Designing a minibinder against TsaE

The target is the tRNA threonylcarbamoyladenosine biosynthesis protein TsaE from Bacillota, or possibly one domain of it: MNKLVIKNEQETKEFGLKLADRLRPGSLVALIGDLGTGKTALTKYIAQGLGIQEAITSPTFTIVQEYHQGRLPLYHFDVYRVSDPDELFEIGYEEYFFGQGVSVVEWADLILELLPEEAIVIRIAYGSQEGERIYDIEGLEAAE

The starting design is a minibinder of 85 residues: QDLENLSPEERERELERVLKLRRAQHKFFRAIYAGGEETPEARYFKRALRRYMRENGISPDANLKKAARRYARELYHRQKELEAQ

Predicted structure:
């Protein structure tokens, strides 16, 4: 599963819910894309798929936000403002990335070498039509 | 040994050693945080971690997770210093 055309918000939701069903303890979803491409929207649908009803907001200043309402803990990272990797070391990111919850990391291209090797990497670009996105997906095997 | 004292060849070998440890540390963190079985790579990292602890006066009874995070942070910075040369 390398490339997928997402035509609108409903398809983003459908994808996010399906992806959530495949996440296991220790899964990490790395979201890479420019501002406004829908990383946080996809995160909201992943969270919904995990059974989280709480509002999801990007933790740009706090780096990580935890959600424990769903079937697995969700660790939502936004590393946009991280200029020094020591900020991630200070918060103990290893316990999140290599633990038993699900991590969703916005702006993950800034810290690729810190990610687990089995990370699911989704690169999101604008498509040719209004509202359209192109997902370039690595680390997610085709579903049966 | 400080980077200023390494020959280009010594620097390359040190970088290779650091990169190997950094790849192995992921397996170690999986074992210790997720409770998986200890792979050969995780054991390799653990041996290096124990040596690091001794060299830095860290008790063998110390919190292994905390020591590992400290060591991993130093390996990261060591790599960046070696690459900058």
């Amino acid at each position: 599963m390398n490339k997928l055309v997402i035509k609108n918000e409903q398809e983003t939701k459908e994808f996010g819910l399906k992806l959530a069903d495949r996440l296991r303890p220790g899964s990490l979803v790395a979201l890479i894309g420019d501002l406004g491409t829908g990383k946080t929207a996809l995160t909201k649908y992943i969270a919904q798929g995990l059974g989280i009803q709480e509002a999801i907001t990007s933790p740009t200043f706090t780096i990580v936000q935890e959600y424990h309402q769903g079937r697995l803990p969700l660790y939502h990272f936004d590393v946009y403002r991280v200029s020094d990797p020591d900020e991630l070391f200070e918060i103990g990111y290893e316990e999140y990335f290599f633990g038993q919850g699900v991590s969703v990391v916005e702006w993950a291209d800034l810290i690729l070498e810190l990610l687990p090797e089995e990370a699911i990497v989704i690169r999101i670009a604008y498509g040719s039509q209004e509202g359209e996105r192109i997902y370039d997906i690595e680390g997610l095997e085709a579903a049966e | 040994q400080d980077l200023e004292n390494l020959s280009p060849e010594e620097r390359e070998r040190e970088l290779e050693r650091v990169l190997k440890l950094r790849r192995a540390q992921h397996k170690f963190f999986r074992a210790i945080y997720a409770g998986g079985e200890e792979t050969p790579e995780a054991r390799y990292f653990k041996r290096a971690l124990r040596r690091y602890m001794r060299e830095n006066g860290i008790s063998p009874d110390a919190n292994l997770k905390k020591a590992a995070r400290r060591y991993a942070r130093e390996l990261y910075h060591r790599q960046k210093e070696l690459e900058a040369q």

The site on the target mixes exposed hydrophobic residues, including Pro85, Phe89 and Phe98, with the acidic Asp86, Glu90, Glu94, Glu95, Glu113, Glu117 and Glu118. The binder's first helix lies by target Phe98, and its third helix by target Phe89. All structures and binding changes here are computed by a model, not measured. Each design is made from the best design so far and compared with it, and mutations are carried forward only where stated.

1. What happens with leucine in place of Phe29 and serine in place of Ala34? In the binder's first helix, Phe29 packs against target Glu94 and Phe98, while Ala34 grazes Phe98, Gly99 and Gln100. The pair is expected to reduce affinity sharply. No reliable bound arrangement emerges. Losing the aromatic ring may matter, but the two mutations cannot be judged separately.

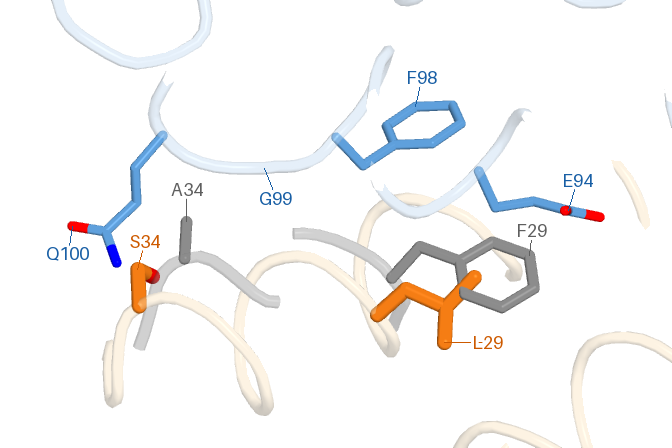
Leucine at 29 and serine at 34, overlaid on the earlier pose near target Glu94, Phe98 and Gln100, with old side chains gray, new ones orange and target residues blue. These views use one predicted model apiece and draw its polar contacts as dashes; the text goes by what most predictions agree on, which may be fewer bonds.

2. How does the binder fare with leucine in place of Tyr33? This first-helix tyrosine rests on target Glu94, Glu95 and Phe98. The result is a large predicted loss. Leucine keeps Glu95 and Phe98 but lets go of Glu94, and a new salt bridge from binder Lys65 to Glu95 does not compensate. A broad ring probably covers this patch better than a branched side chain.

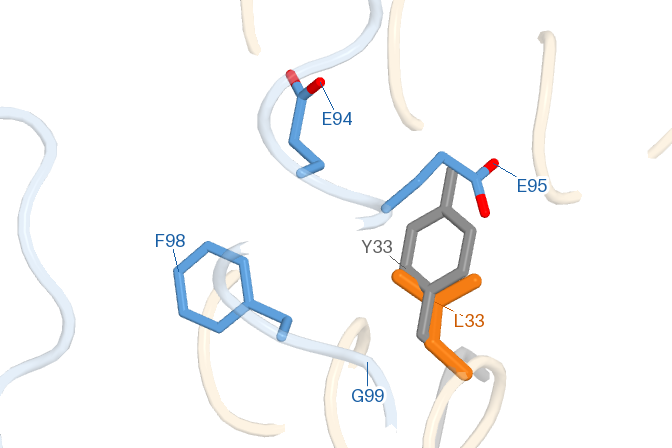
Leucine at 33 with target Glu94, Glu95 and Phe98.

3. What does isoleucine in place of Arg30 do? From the first helix, the arginine hydrogen-bonds to the backbone of target Gly26, Phe97 and Phe98, packs on Gly26 and Phe98, and forms a salt bridge with Glu118. The mutation is predicted to destabilize the complex greatly. Isoleucine only brushes Phe98, and binder Arg22 loses its salt bridge to target Glu113. A short hydrocarbon has no way to supply arginine's polar bonds, which likely explains the drop.

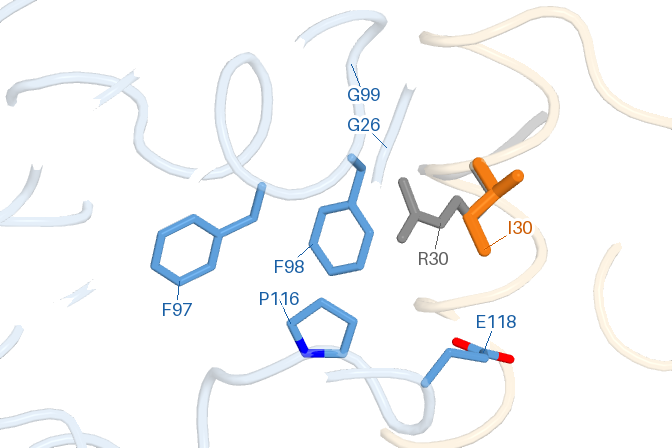
Isoleucine at 30 with target Gly26, Phe97, Phe98 and Glu118.

4. What about histidine in place of Arg30 together with isoleucine in place of Tyr33? Both original residues touch target Phe98, the arginine also reaching Glu118 and the tyrosine Glu94 and Glu95. This design ranks far lower. The model cannot place it with confidence, so its contacts are unknown, and either mutation or both could be responsible.

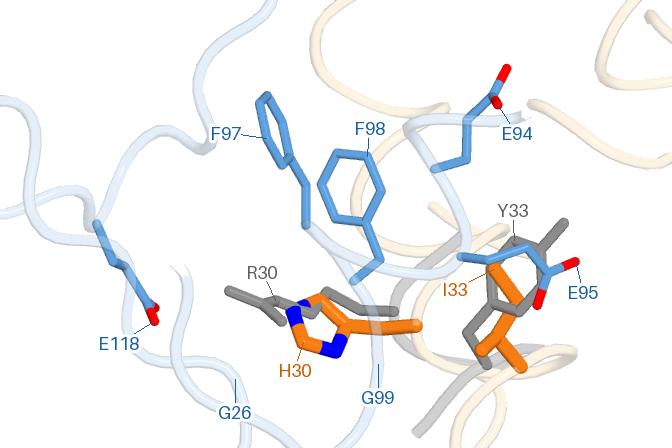
Histidine at 30 and isoleucine at 33 with target Glu94, Glu95, Phe98 and Glu118.

5. What follows from aspartate in place of Arg30? The arginine's positive tip sits between the target's backbone and Glu118. Binding is predicted to diminish severely, and the docking becomes uncertain. Aspartate is short and negative, so it would presumably fail to bond with backbone carbonyls and could repel Glu118.

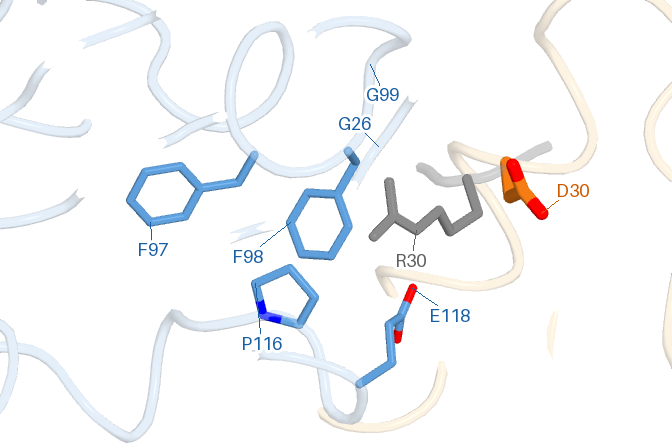
Aspartate at 30, overlaid on the earlier pose near target Gly26, Phe97, Phe98 and Glu118.

6. How do phenylalanine in place of His26 and methionine in place of Phe29 compare? Both original first-helix residues lean on target Phe98, and Phe29 also meets Glu94. Together the mutations bring a heavy predicted loss, with no dependable pose. Hydrophobic character alone seems insufficient around Phe98, though neither mutation is isolated here.

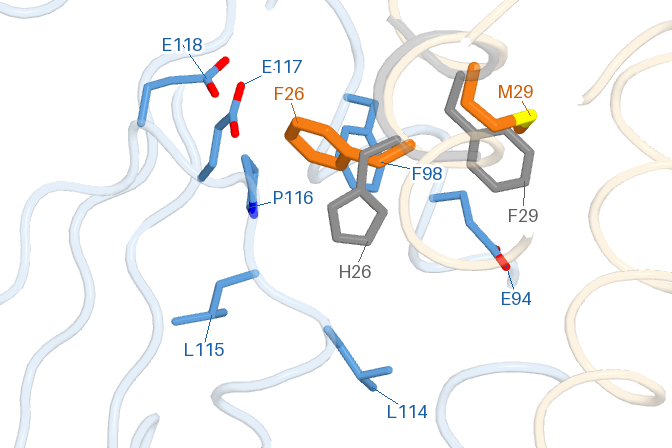
Phenylalanine at 26 and methionine at 29, overlaid on the earlier pose near target Glu94, Phe98 and Leu114.

7. What is the effect of lysine in place of Arg69? This third-helix arginine packs against target Glu94 and forms a salt bridge with it. The swap is expected to reduce affinity substantially. Lysine pairs with Glu95 instead. Farther along, binder Arg22 loses target Glu113, while binder Tyr76 gains a hydrogen bond to it and touches Leu114. The charge is unchanged, so the shift in partners may be what matters.

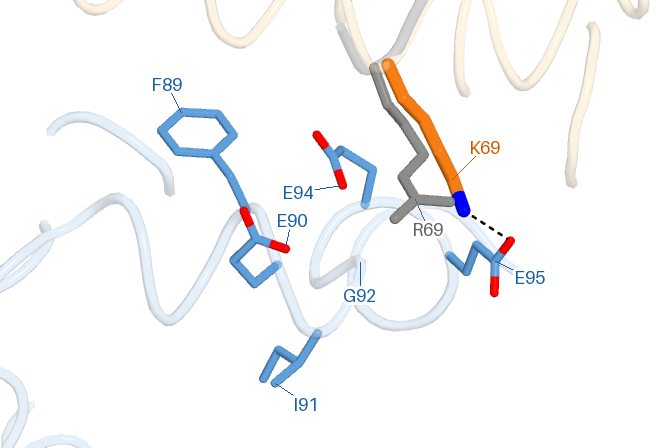
Lysine at 69 with target Phe89, Glu94 and Glu95.

8. Where do phenylalanine in place of Tyr33 and serine in place of Ala72 leave the design? Tyr33 covers target Glu94, Glu95 and Phe98, and Ala72, in the third helix, hardly reaches Glu94. The design ranks lower. Phenylalanine keeps all three packing partners, and serine sits lightly against Phe89 and Glu94. These contacts do not explain the decline, which could come from the missing hydroxyl or from the serine.

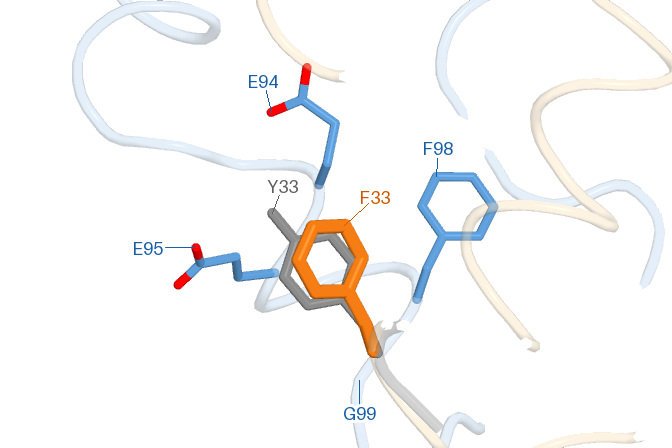
Phenylalanine at 33 with target Glu94, Glu95 and Phe98.

9. What comes of leucine in place of His26? The binder's histidine packs against target Phe98. This single mutation is predicted to destabilize the complex severely, leaving no trustworthy pose. Since the design with phenylalanine here also ranks far lower, the position may need a side chain that can hydrogen-bond as well as pack.

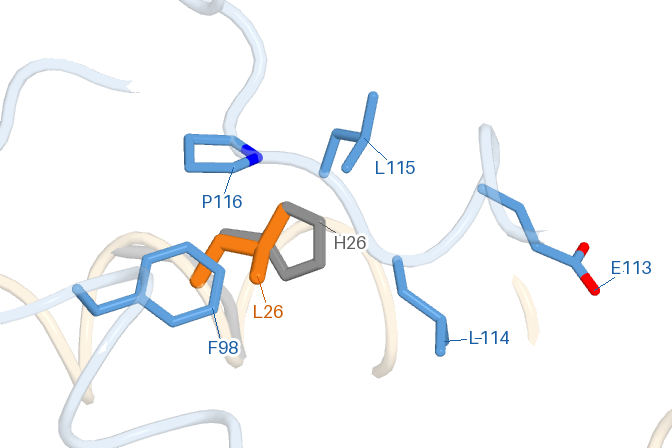
Leucine at 26, overlaid on the earlier pose near target Phe98, Glu113 and Leu115.

10. How does valine in place of Tyr76 affect the interface? This third-helix tyrosine lies against target Pro85, Phe89 and Glu113. Predicted affinity is essentially unchanged, and the tyrosine stays. Valine holds Pro85 and Phe89 and reaches Leu114, while binder Ala72 also settles on Phe89 and binder Arg22 trades its Glu113 salt bridge for a backbone hydrogen bond. This hydrophobic patch apparently does not require an aromatic partner.

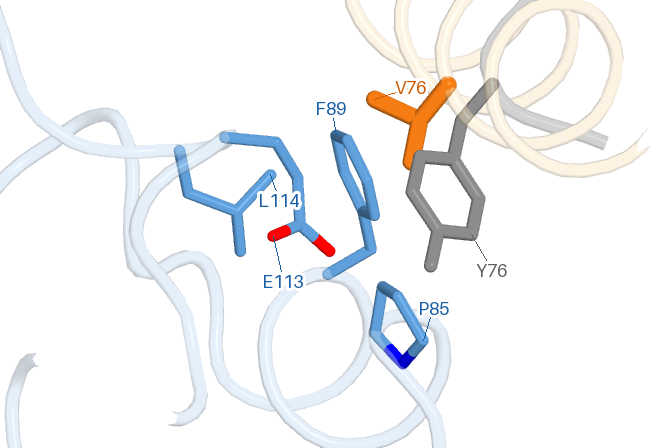
Valine at 76 with target Pro85, Phe89, Glu113 and Leu114.

11. What happens with glutamate in place of Arg30? The arginine links the target's backbone at Gly26, Phe97 and Phe98 to Glu118. The predicted loss is large, and the model finds no convincing complex. Glutamate reaches farther than aspartate but has the same charge. Taken together, the replacements suggest a need for arginine's length, positive charge and multiple hydrogen-bond donors.

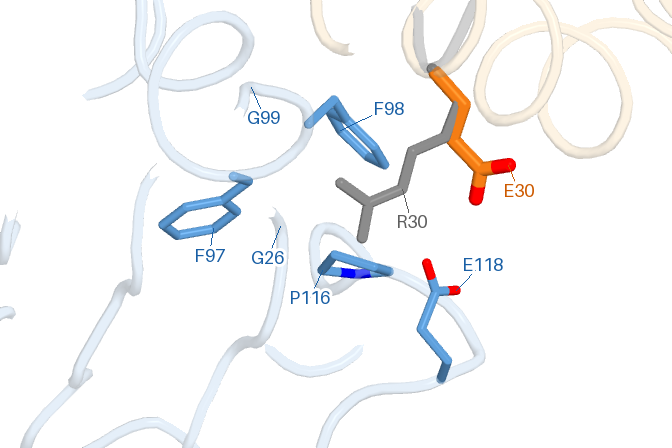
Glutamate at 30, overlaid on the earlier pose near target Gly26, Phe97, Phe98 and Glu118.

12. What does threonine in place of Arg69 change? The arginine makes both a packing contact and a salt bridge with target Glu94. The mutation is predicted to diminish binding. Threonine only skims Phe89 and Glu94. Both it and lysine give up the Glu94 salt bridge, a plausible shared cause, although the contacts leave unclear why lysine costs more.

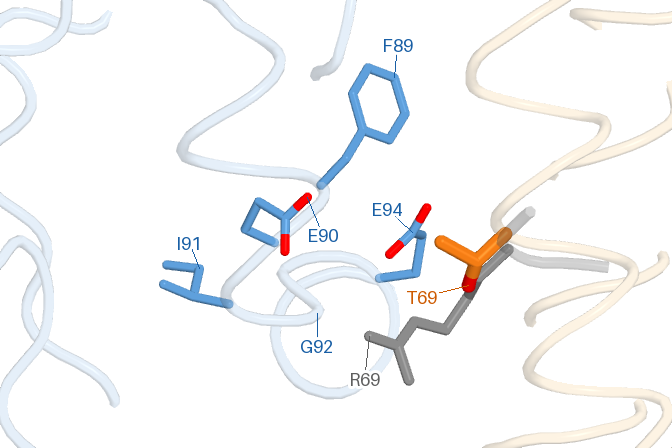
Threonine at 69 with target Phe89 and Glu94.

13. What about lysine in place of Arg69 combined with methionine in place of Arg73? Arg69 pairs with target Glu94, while Arg73, one turn along, packs on Asp86 and Phe89 and forms salt bridges with Asp86 and Glu90. The combination ranks far lower and has no well-defined pose. Methionine cannot form salt bridges, but the lysine alone already gives a large predicted loss, so methionine's share is unknown.

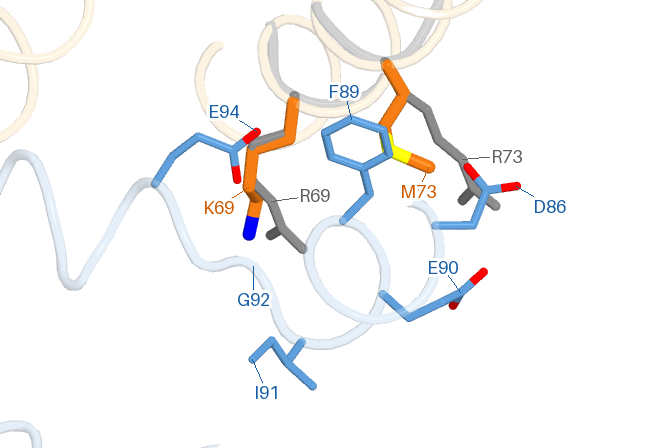
Lysine at 69 and methionine at 73, overlaid on the earlier pose near target Asp86, Phe89, Glu90 and Glu94.

14. How does the binder respond to arginine in place of Tyr76? The tyrosine's packing partners on the target are Pro85, Phe89 and Glu113. The design ranks about level with the best design so far and is not kept. Arginine still packs on Pro85 and Phe89 and adds salt bridges to Asp84, Asp86 and Glu113. Exposed charge pairs often gain little, because their groups must shed water, and that may apply here.

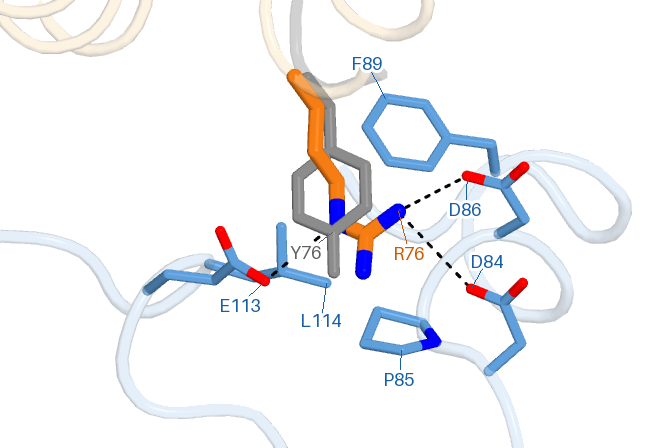
Arginine at 76 with target Asp84, Pro85, Asp86, Phe89 and Glu113.

15. What results from lysine in place of Tyr76? The ring being replaced again spans target Pro85, Phe89 and Glu113. This mutation is expected to reduce affinity greatly. Lysine touches Pro85 and forms salt bridges with Asp84 and Asp86, but misses Phe89, and binder Arg73 loses target Glu90. Tyrosine, valine and arginine all pack on Phe89, so that contact may count for more than added charge.

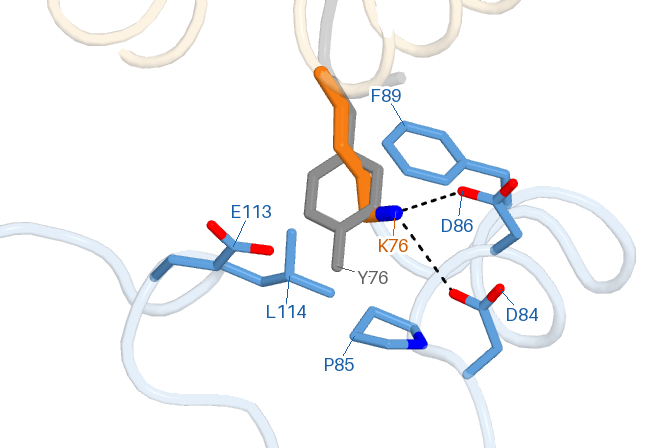
Lysine at 76 with target Asp84, Pro85, Asp86 and Phe89.

16. What does tyrosine in place of Phe29 do? The binder's phenylalanine packs against target Glu94 and Phe98. The mutation is predicted to boost binding and is carried forward in the new best design so far. Tyrosine keeps both contacts, while binder Arg69 gains a salt bridge to target Glu95 and binder Tyr76 reaches Leu114. The hydroxyl may suit the acidic surroundings while the ring preserves packing, though no hydrogen bond from it appears.

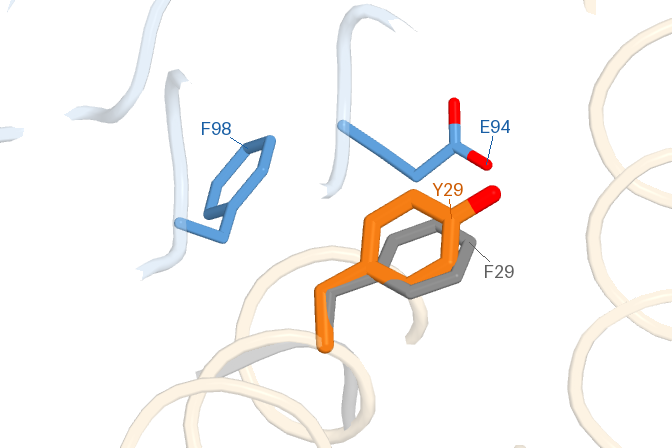
Tyrosine at 29 with target Glu94 and Phe98.

17. What is the effect of alanine in place of Arg70? This third-helix arginine makes no lasting contact with the target. Predicted binding barely moves, and the mutation is not kept. Alanine makes no steady contact either, so the charge here probably contributes little.

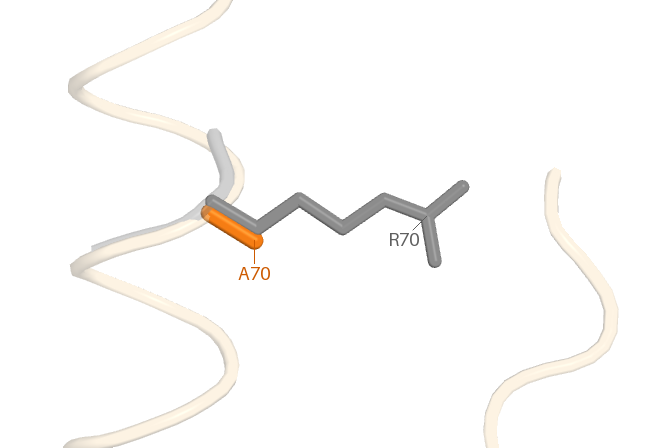
Alanine at 70, with no target residue close enough to draw.

18. How do lysine in place of His26 and glycine in place of Ala34 play out? His26 packs on target Phe98, and Ala34 lightly touches Phe98, Gly99 and Gln100. The pair is expected to enhance affinity, and both mutations join Tyr29 in the best design so far. Lysine keeps the Phe98 packing and hydrogen-bonds to the backbone of target Glu113 and Leu115, which leucine and phenylalanine side chains cannot do. Glycine makes a backbone-to-backbone hydrogen bond with Phe98, perhaps because losing the methyl allows a closer approach. Either or both could account for the predicted gain.

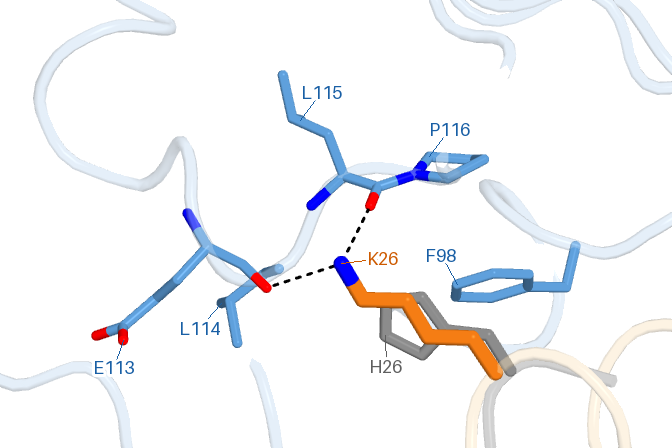
Lysine at 26 with target Phe98, Glu113 and Leu115.

19. What follows from proline in place of Ser59? The serine sits in a binder loop, with no persistent target contact. The mutation is predicted to destabilize the complex greatly and is dropped. Proline does not engage the target either, so contacts offer no explanation. Its rigid backbone might alter the loop and the placement of the helices.

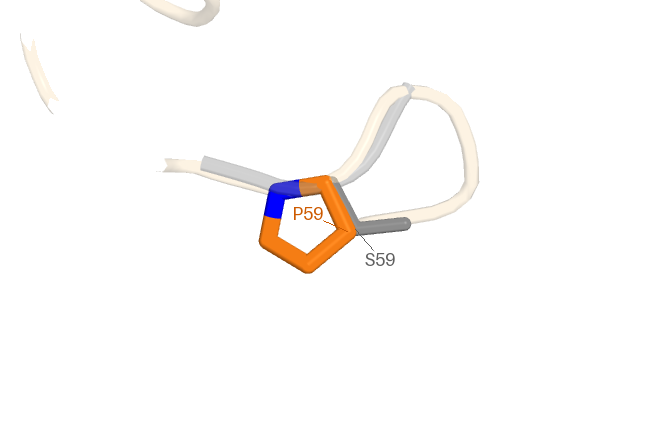
Proline at 59, with no target residue close enough to draw.

The best design overall is design 18, which carries Lys26, Tyr29 and Gly34. It ranks far higher than the start, and its interface is predicted with confidence.

Its sequence is: QDLENLSPEERERELERVLKLRRAQKKFYRAIYGGGEETPEARYFKRALRRYMRENGISPDANLKKAARRYARELYHRQKELEAQ

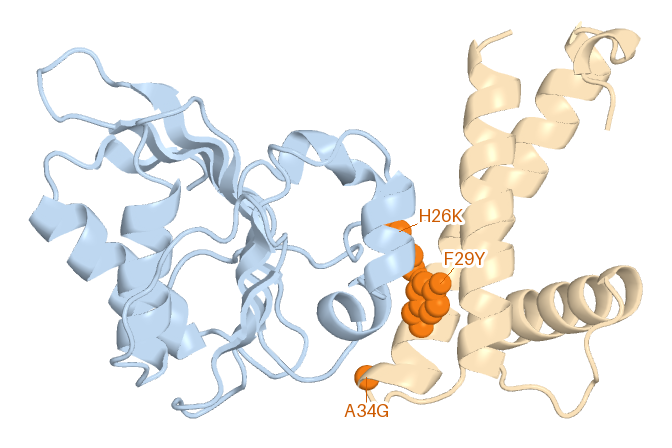
The final complex, with the target pale blue, the binder pale orange and side chains that differ from the start as orange spheres.

The predictions favor a binder that surrounds target Phe98 with side chains able both to pack and to make polar bonds. That means arginine at binder position 30, reaching the target's backbone and Glu118, and tyrosines at 29 and 33, covering Glu94 and Phe98. Lysine at 26 and glycine at 34 are favored as a pair, each adding hydrogen bonding to the target's backbone.

On the third helix, the predictions favor arginine at 69 facing target Glu94, and tyrosine, valine or arginine at 76 packing on Pro85 and Phe89. Binder Arg73 pairs with Asp86 and Glu90, though it is never changed alone. Binder Arg22, Lys27, His77, Gln79 and Lys80 also meet the target's acidic residues, but their contributions are untested.

The predictions argue against acidic or short hydrophobic residues at binder position 30, leucine at 26 or 33, threonine at 69, lysine at 69 or 76, and proline at 59. Positive charge appears to suit this acidic site when the side chain also has the reach and shape to preserve the packing and pairings around it.